User: The target is a DUF2564 domain-containing protein from Paenibacillus.

Target sequence: MSKRDFSSMQTNTPISQANNAVDRLHQSITQAVSHPTEQLVDQAQNSLAHAEHAVQALQGSENELAAEQTEAWLVEEKSRLAAVNVSEVND

Starting minibinder: SLEKFAGMSKIEIIEEMLRILEKEGIDKEILEVLKRLEEKAKKSPQYAKFLIKALYRIIKTNFPGVEVPESVLN

A model of the two together, with the target as the first chain:
Amino acid sequence: MSKRDFSSMQTNTPISQANNAVDRLHQSITQAVSHPTEQLVDQAQNSLAHAEHAVQALQGSENELAAEQTEAWLVEEKSRLAAVNVSEVND
Amino acid sequence: SLEKFAGMSKIEIIEEMLRILEKEGIDKEILEVLKRLEEKAKKSPQYAKFLIKALYRIIKTNFPGVEVPESVLN
């Protein structure tokens, strides 16, 4: 569903929107891991805030398994970003 | 190390991984979310397996010196 990069309509479900947001977060964190600059870390932090809002909108979703999987994925990505901040910014 | 997890159910594995994260000092906000997700895993074996994978990656990313056998992932 979210894998089809349709320009308009098939990505408008709350779960697909949250999956897209977490996927964008994943990509931004991957960039920050490769090039741990303050700019890329900051962009990943902004992407995290967006993904958190999208996942929070899944409360009460009719597809509980998919929502719970997206939430677990978000937490994994958040921990990835935290590790980048610790290993690069503090040195 | 491998023997610590031998014979554990998926929920027991999750609880042990959460104890590891708490002992190692993972961010409290992250830990609280993971504990809520464990409650959902108690009701869904498919989700429990997914959560173990997420926990494994979180441990390896944040605390790479901690030994958790890959066999927990099957």

All structures and binding outcomes here are computed, not measured.

In the first round, what does K to D at binder position 40 do?

Expert: Predicted affinity is much lower. K40, on the binder's second helix, rests against target E68, while the variant has no reliable bound model. Putting a negative charge beside that glutamate probably causes repulsion.

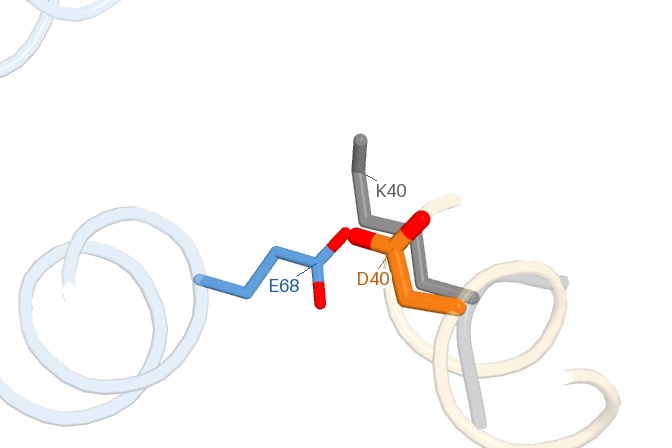
K to D at position 40, overlaid on the earlier pose, with the old side chain gray, the new one orange and target E68 blue. Throughout, dashed lines are the polar contacts of just the one model drawn; the text counts only contacts that most of the models share.

User: What about E to W at position 29?

Expert: This lowers predicted affinity. E29, also on the second helix, forms a salt bridge with target K78. With the bulky, uncharged tryptophan, the binder's placement is uncertain, so the cause is unclear.

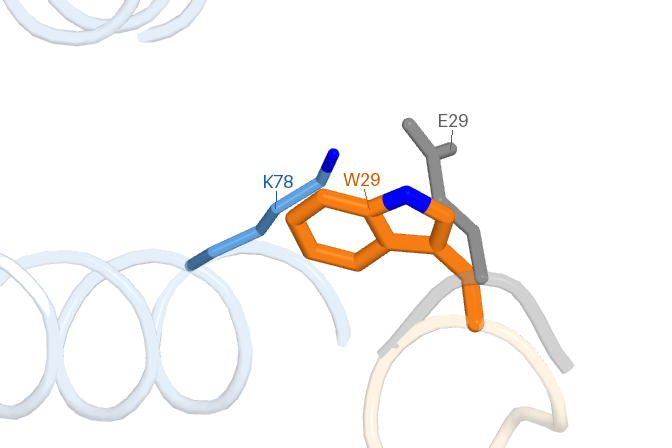
E to W at position 29, with target K78.

User: And I to F at position 58?

Expert: Predicted affinity falls sharply. I58, on the binder's third helix, lies against target E76 and S79. No convincing arrangement emerges with phenylalanine, whose ring may be too large for the space.

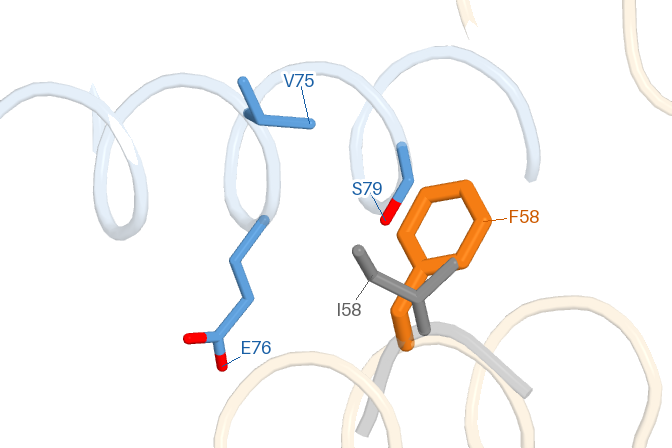
I to F at position 58, overlaid on the earlier pose, with target V75, E76 and S79.

User: How does N to K at position 62 fare?

Expert: It gives much lower predicted affinity, so the start remains the running best. N62, on the third helix, only grazes target S79 and A83. The lysine variant cannot be placed reliably, perhaps because a long, positive side chain is unwelcome near target R80.

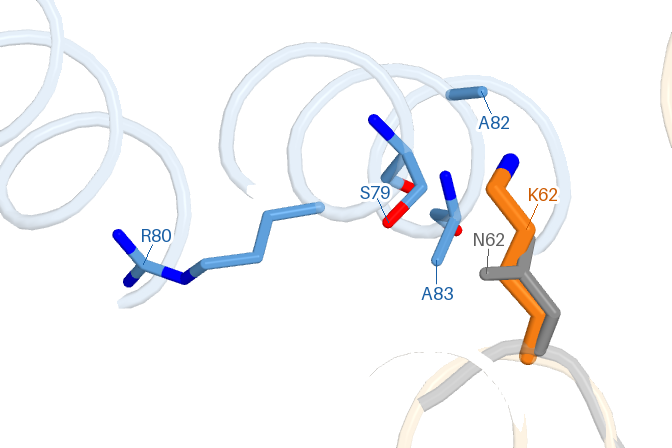
N to K at position 62, overlaid on the earlier pose, with target S79, R80, A82 and A83.

User: What happens with A to V at position 54?

Expert: Predicted affinity is higher, and this becomes the running best. On the third helix, A54 hardly reaches target A72 and E76, whereas valine settles against A72. Its extra methyl groups plausibly fill a gap, although binder Y47 loses its own contact with that alanine.

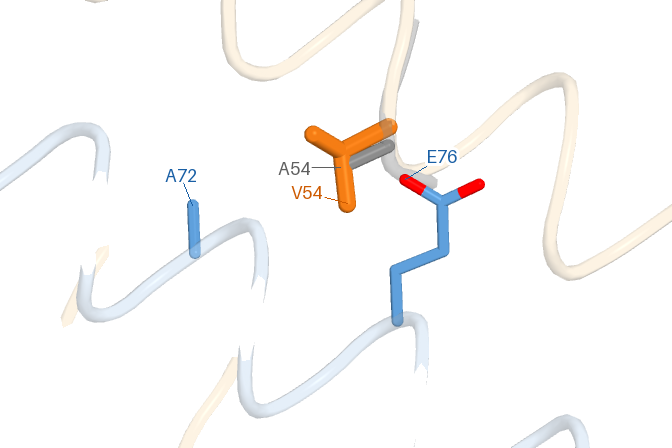
A to V at position 54, with target A72 and E76.

User: And N to F at position 62?

Expert: Predicted affinity is far lower. Asparagine's light contact with target S79 and A83 gives way to an uncertain complex. Since lysine fares similarly, this position may have little room for larger side chains.

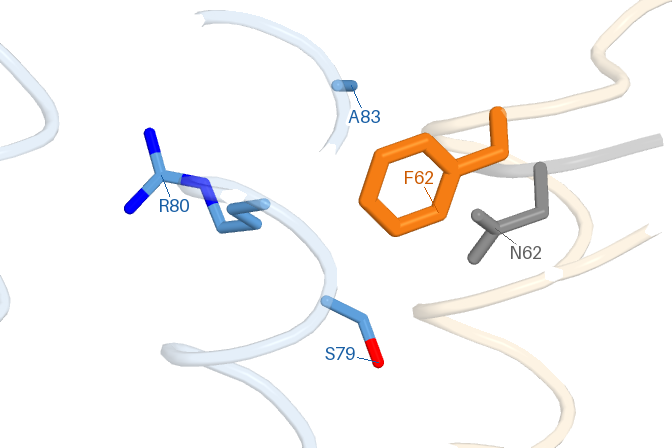
N to F at position 62, with target S79, R80 and A83.

User: What does E to Q at position 29 do?

Expert: It leaves predicted affinity about the same, so E29 stays. Neutral glutamine loses the salt bridge and only brushes target K78, suggesting that the charge pair contributes little.

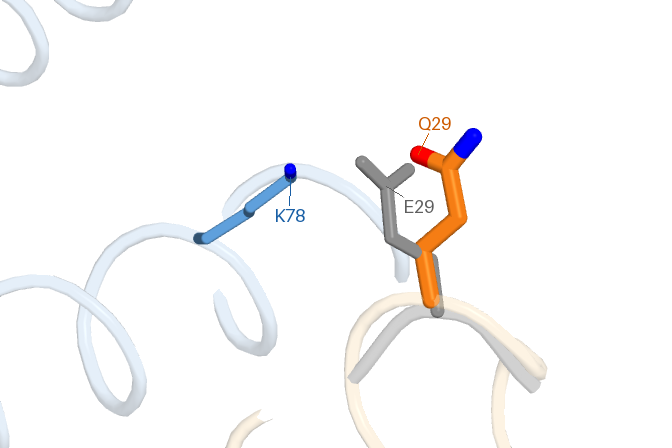
E to Q at position 29, with target K78.

User: How about V to A at position 33?

Expert: Predicted affinity is much higher, and A33 joins V54 in the running best. Both valine and alanine at this second-helix position touch target V75. Elsewhere, binder L37 gains target V75 and binder Y47 regains target A72, while binder I58 and T61 lose target S79 and R80, respectively. The smaller side chain may let the second helix sit closer.

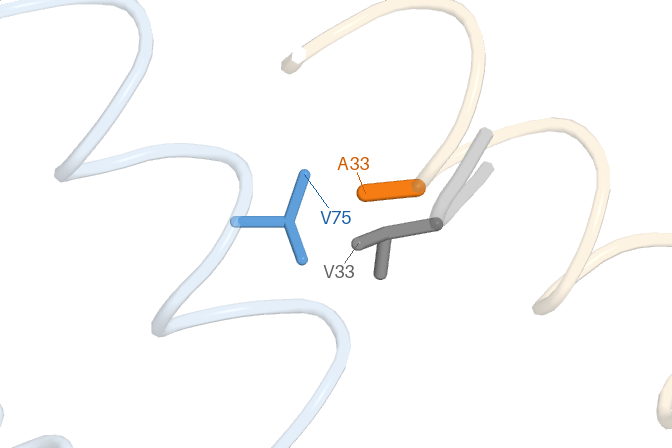
V to A at position 33, with target V75.

User: What comes of L to Y at position 37?

Expert: Predicted affinity drops steeply. Tyrosine, on the second helix, meets target E71, A72 and V75 just as leucine does. Binder K40 gains a salt bridge to target E68, and binder Y47 loses target A72. The ring may crowd the interface, but these contacts do not explain so large a drop.

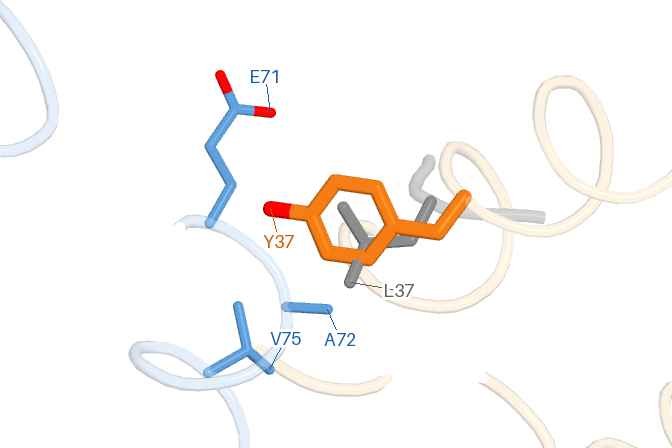
L to Y at position 37, with target E71, A72 and V75.

User: And Y to L at position 47?

Expert: This raises predicted affinity, and L47 is carried forward. On the third helix, tyrosine touches target L65, E68, Q69 and A72 and hydrogen-bonds to the E68 backbone. Leucine keeps only the packing against L65 and E68.

Binder I58 and T61 recover target S79 and R80, binder L37 trades target V75 for E68, and binder K40 loses a salt bridge to target E71. The benefit may come from how the whole helix sits.

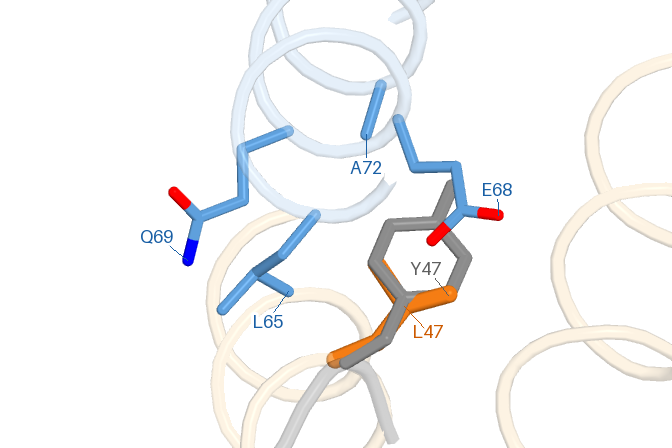
Y to L at position 47, with target L65, E68, Q69 and A72.

User: What about E to Y at position 29?

Expert: Predicted affinity is essentially unchanged, and the running best stands. E29 now only skims target K78, and tyrosine finds no lasting partner. Binder L37 and T61 lose target E68 and R80 at no evident cost.

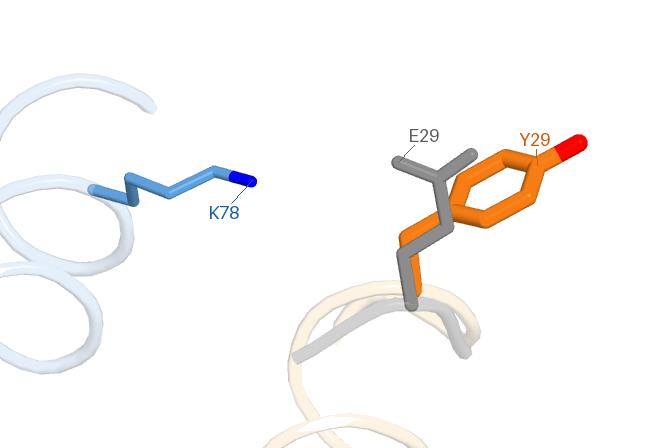
E to Y at position 29, with target K78.

User: How does F to T at position 50 fare?

Expert: Predicted affinity holds level, so F50 stays. Its ring, on the third helix, covers target Q69 and A72, while threonine touches only Q69 and hydrogen-bonds to it. Binder V54 gains target E76, and binder N62 loses a hydrogen bond to target S79. These gains and losses may cancel.

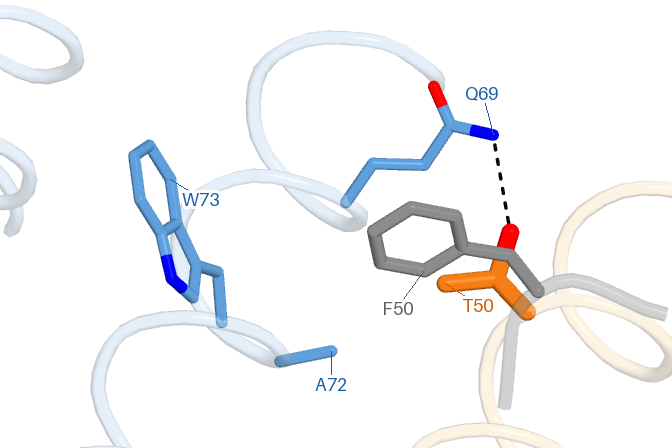
F to T at position 50, with target Q69, A72 and W73.

User: What does L to Y at position 37 do with binder L47 in place?

Expert: Predicted affinity is lower. Tyrosine keeps target E68 and E71 and adds a hydrogen bond to E71, but loses A72, while binder I30 loses target K78. Both rounds with this change suggest that leucine's shape fits better.

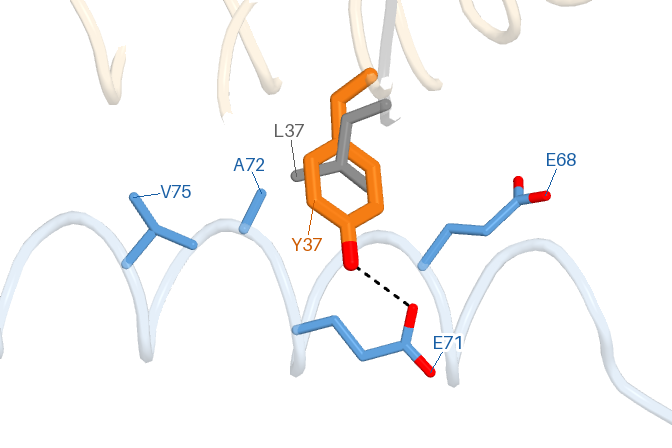
L to Y at position 37, with target E68, E71, A72 and V75.

User: And Q to M at position 46?

Expert: There is no clear shift in predicted affinity, so Q46 stays. Either side chain reaches from the third helix to target L65, and the more hydrophobic methionine brings no apparent benefit.

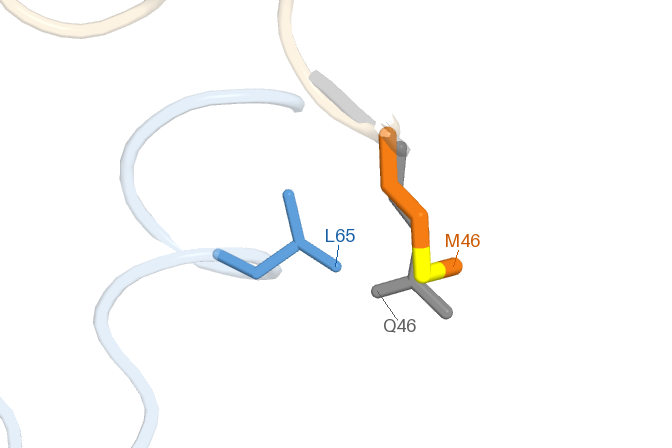
Q to M at position 46, with target L65.

User: What about Q to K at position 46?

Expert: Predicted affinity is again similar, and the change is not kept. Lysine also leans on target L65, so the contact probably needs only the carbon stretch that all three side chains offer.

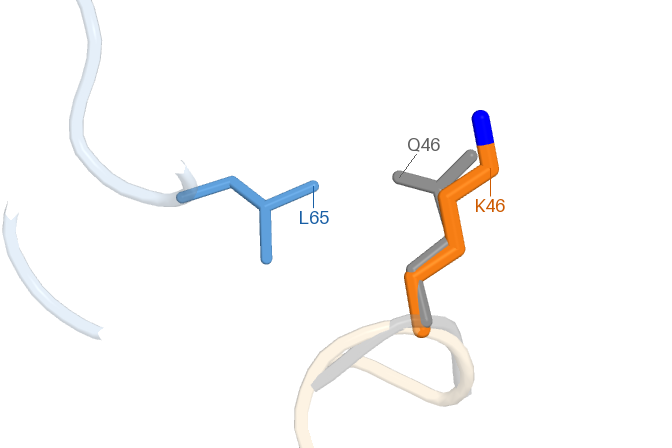
Q to K at position 46, with target L65.

User: What happens with E to R at position 29?

Expert: Predicted affinity hardly moves, and E29 remains. Glutamate's faint contact with target K78 disappears, and arginine makes no consistent replacement. Tolerance of a reversed charge suggests a peripheral position.

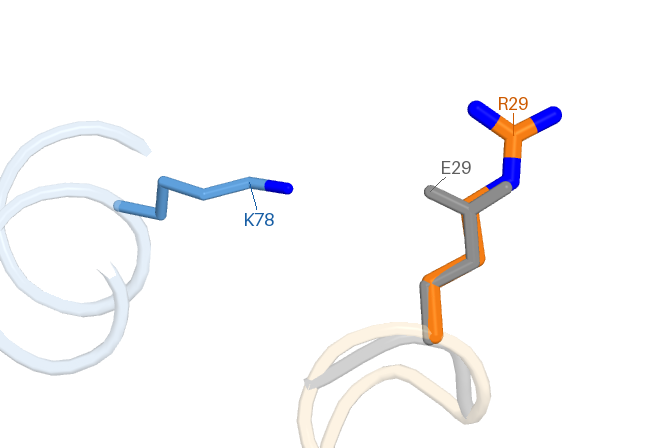
E to R at position 29, with target K78.

User: How about L to F at position 47?

Expert: The two are comparable in predicted affinity, so L47 stays. Phenylalanine adds target Q69 and A72 to L65 and E68, while binder L37 loses target E68. A ring evidently fits, hinting that tyrosine's drawback is its hydroxyl group.

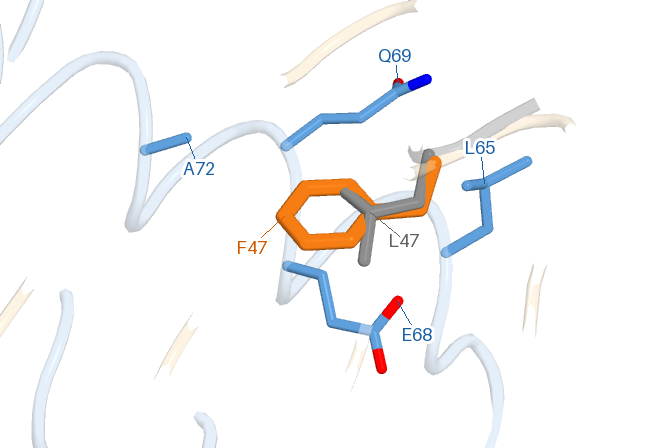
L to F at position 47, with target L65, E68, Q69 and A72.

User: And I to Y at position 30?

Expert: Predicted affinity stays about level, and I30 is retained. On the second helix, it contacts target K78 and S79. Tyrosine keeps both, adding target V75 and a hydrogen bond to the K78 backbone. The contacts do not explain the lack of gain.

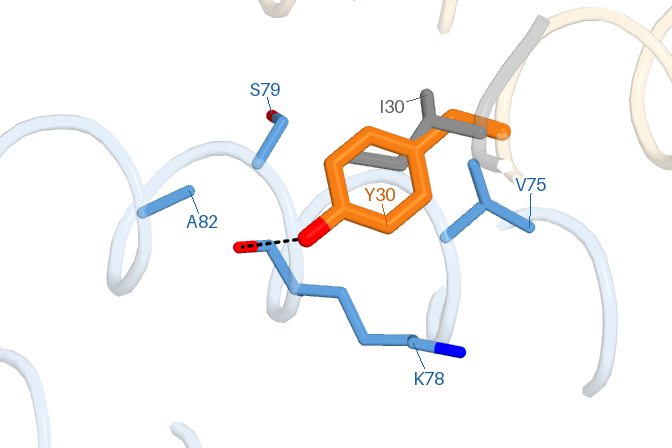
I to Y at position 30, with target V75, K78, S79 and A82.

User: Which design ranks highest overall?

Expert: The one combining V to A at position 33, Y to L at position 47 and A to V at position 54. Its predicted affinity is much higher than the start's, and its interface is modelled with confidence.

Its sequence: SLEKFAGMSKIEIIEEMLRILEKEGIDKEILEALKRLEEKAKKSPQLAKFLIKVLYRIIKTNFPGVEVPESVLN

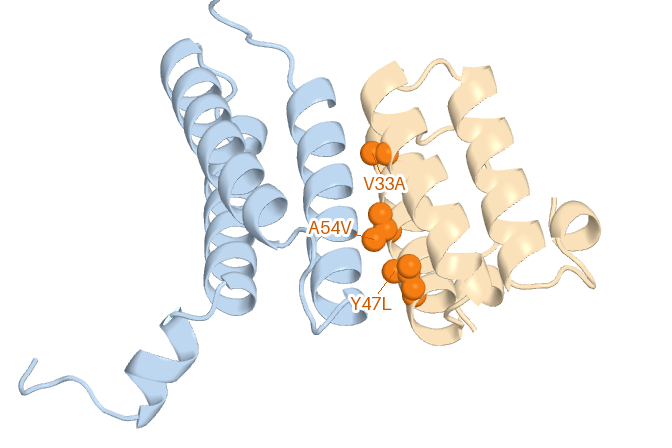
The whole final complex, with the target pale blue, the binder pale orange and side chains that differ from the start as orange spheres.

User: What does this target want from a binder?

Expert: The predictions favor two helices laying mostly hydrophobic side chains along the target's helical stretch from L65 to R80. Binder L37, F50 and V54 surround target A72, binder L34 meets target V75, and binder I30 and I58 flank target S79. Among the polar residues, binder K40 lies against target E68, R57 forms a salt bridge with target E76, T61 touches target R80, and N62 hydrogen-bonds to target S79.

Fit appears to matter more than added contacts. On the binder, the predictions prefer small alanine at 33, valine over alanine at 54, and leucine or phenylalanine at 47. Position 46 is permissive, 30 accepts tyrosine, 50 accepts threonine, and 29 tolerates glutamine, tyrosine and arginine. They argue against aspartate at 40, tryptophan at 29, tyrosine at 37, phenylalanine at 58, and lysine or phenylalanine at 62.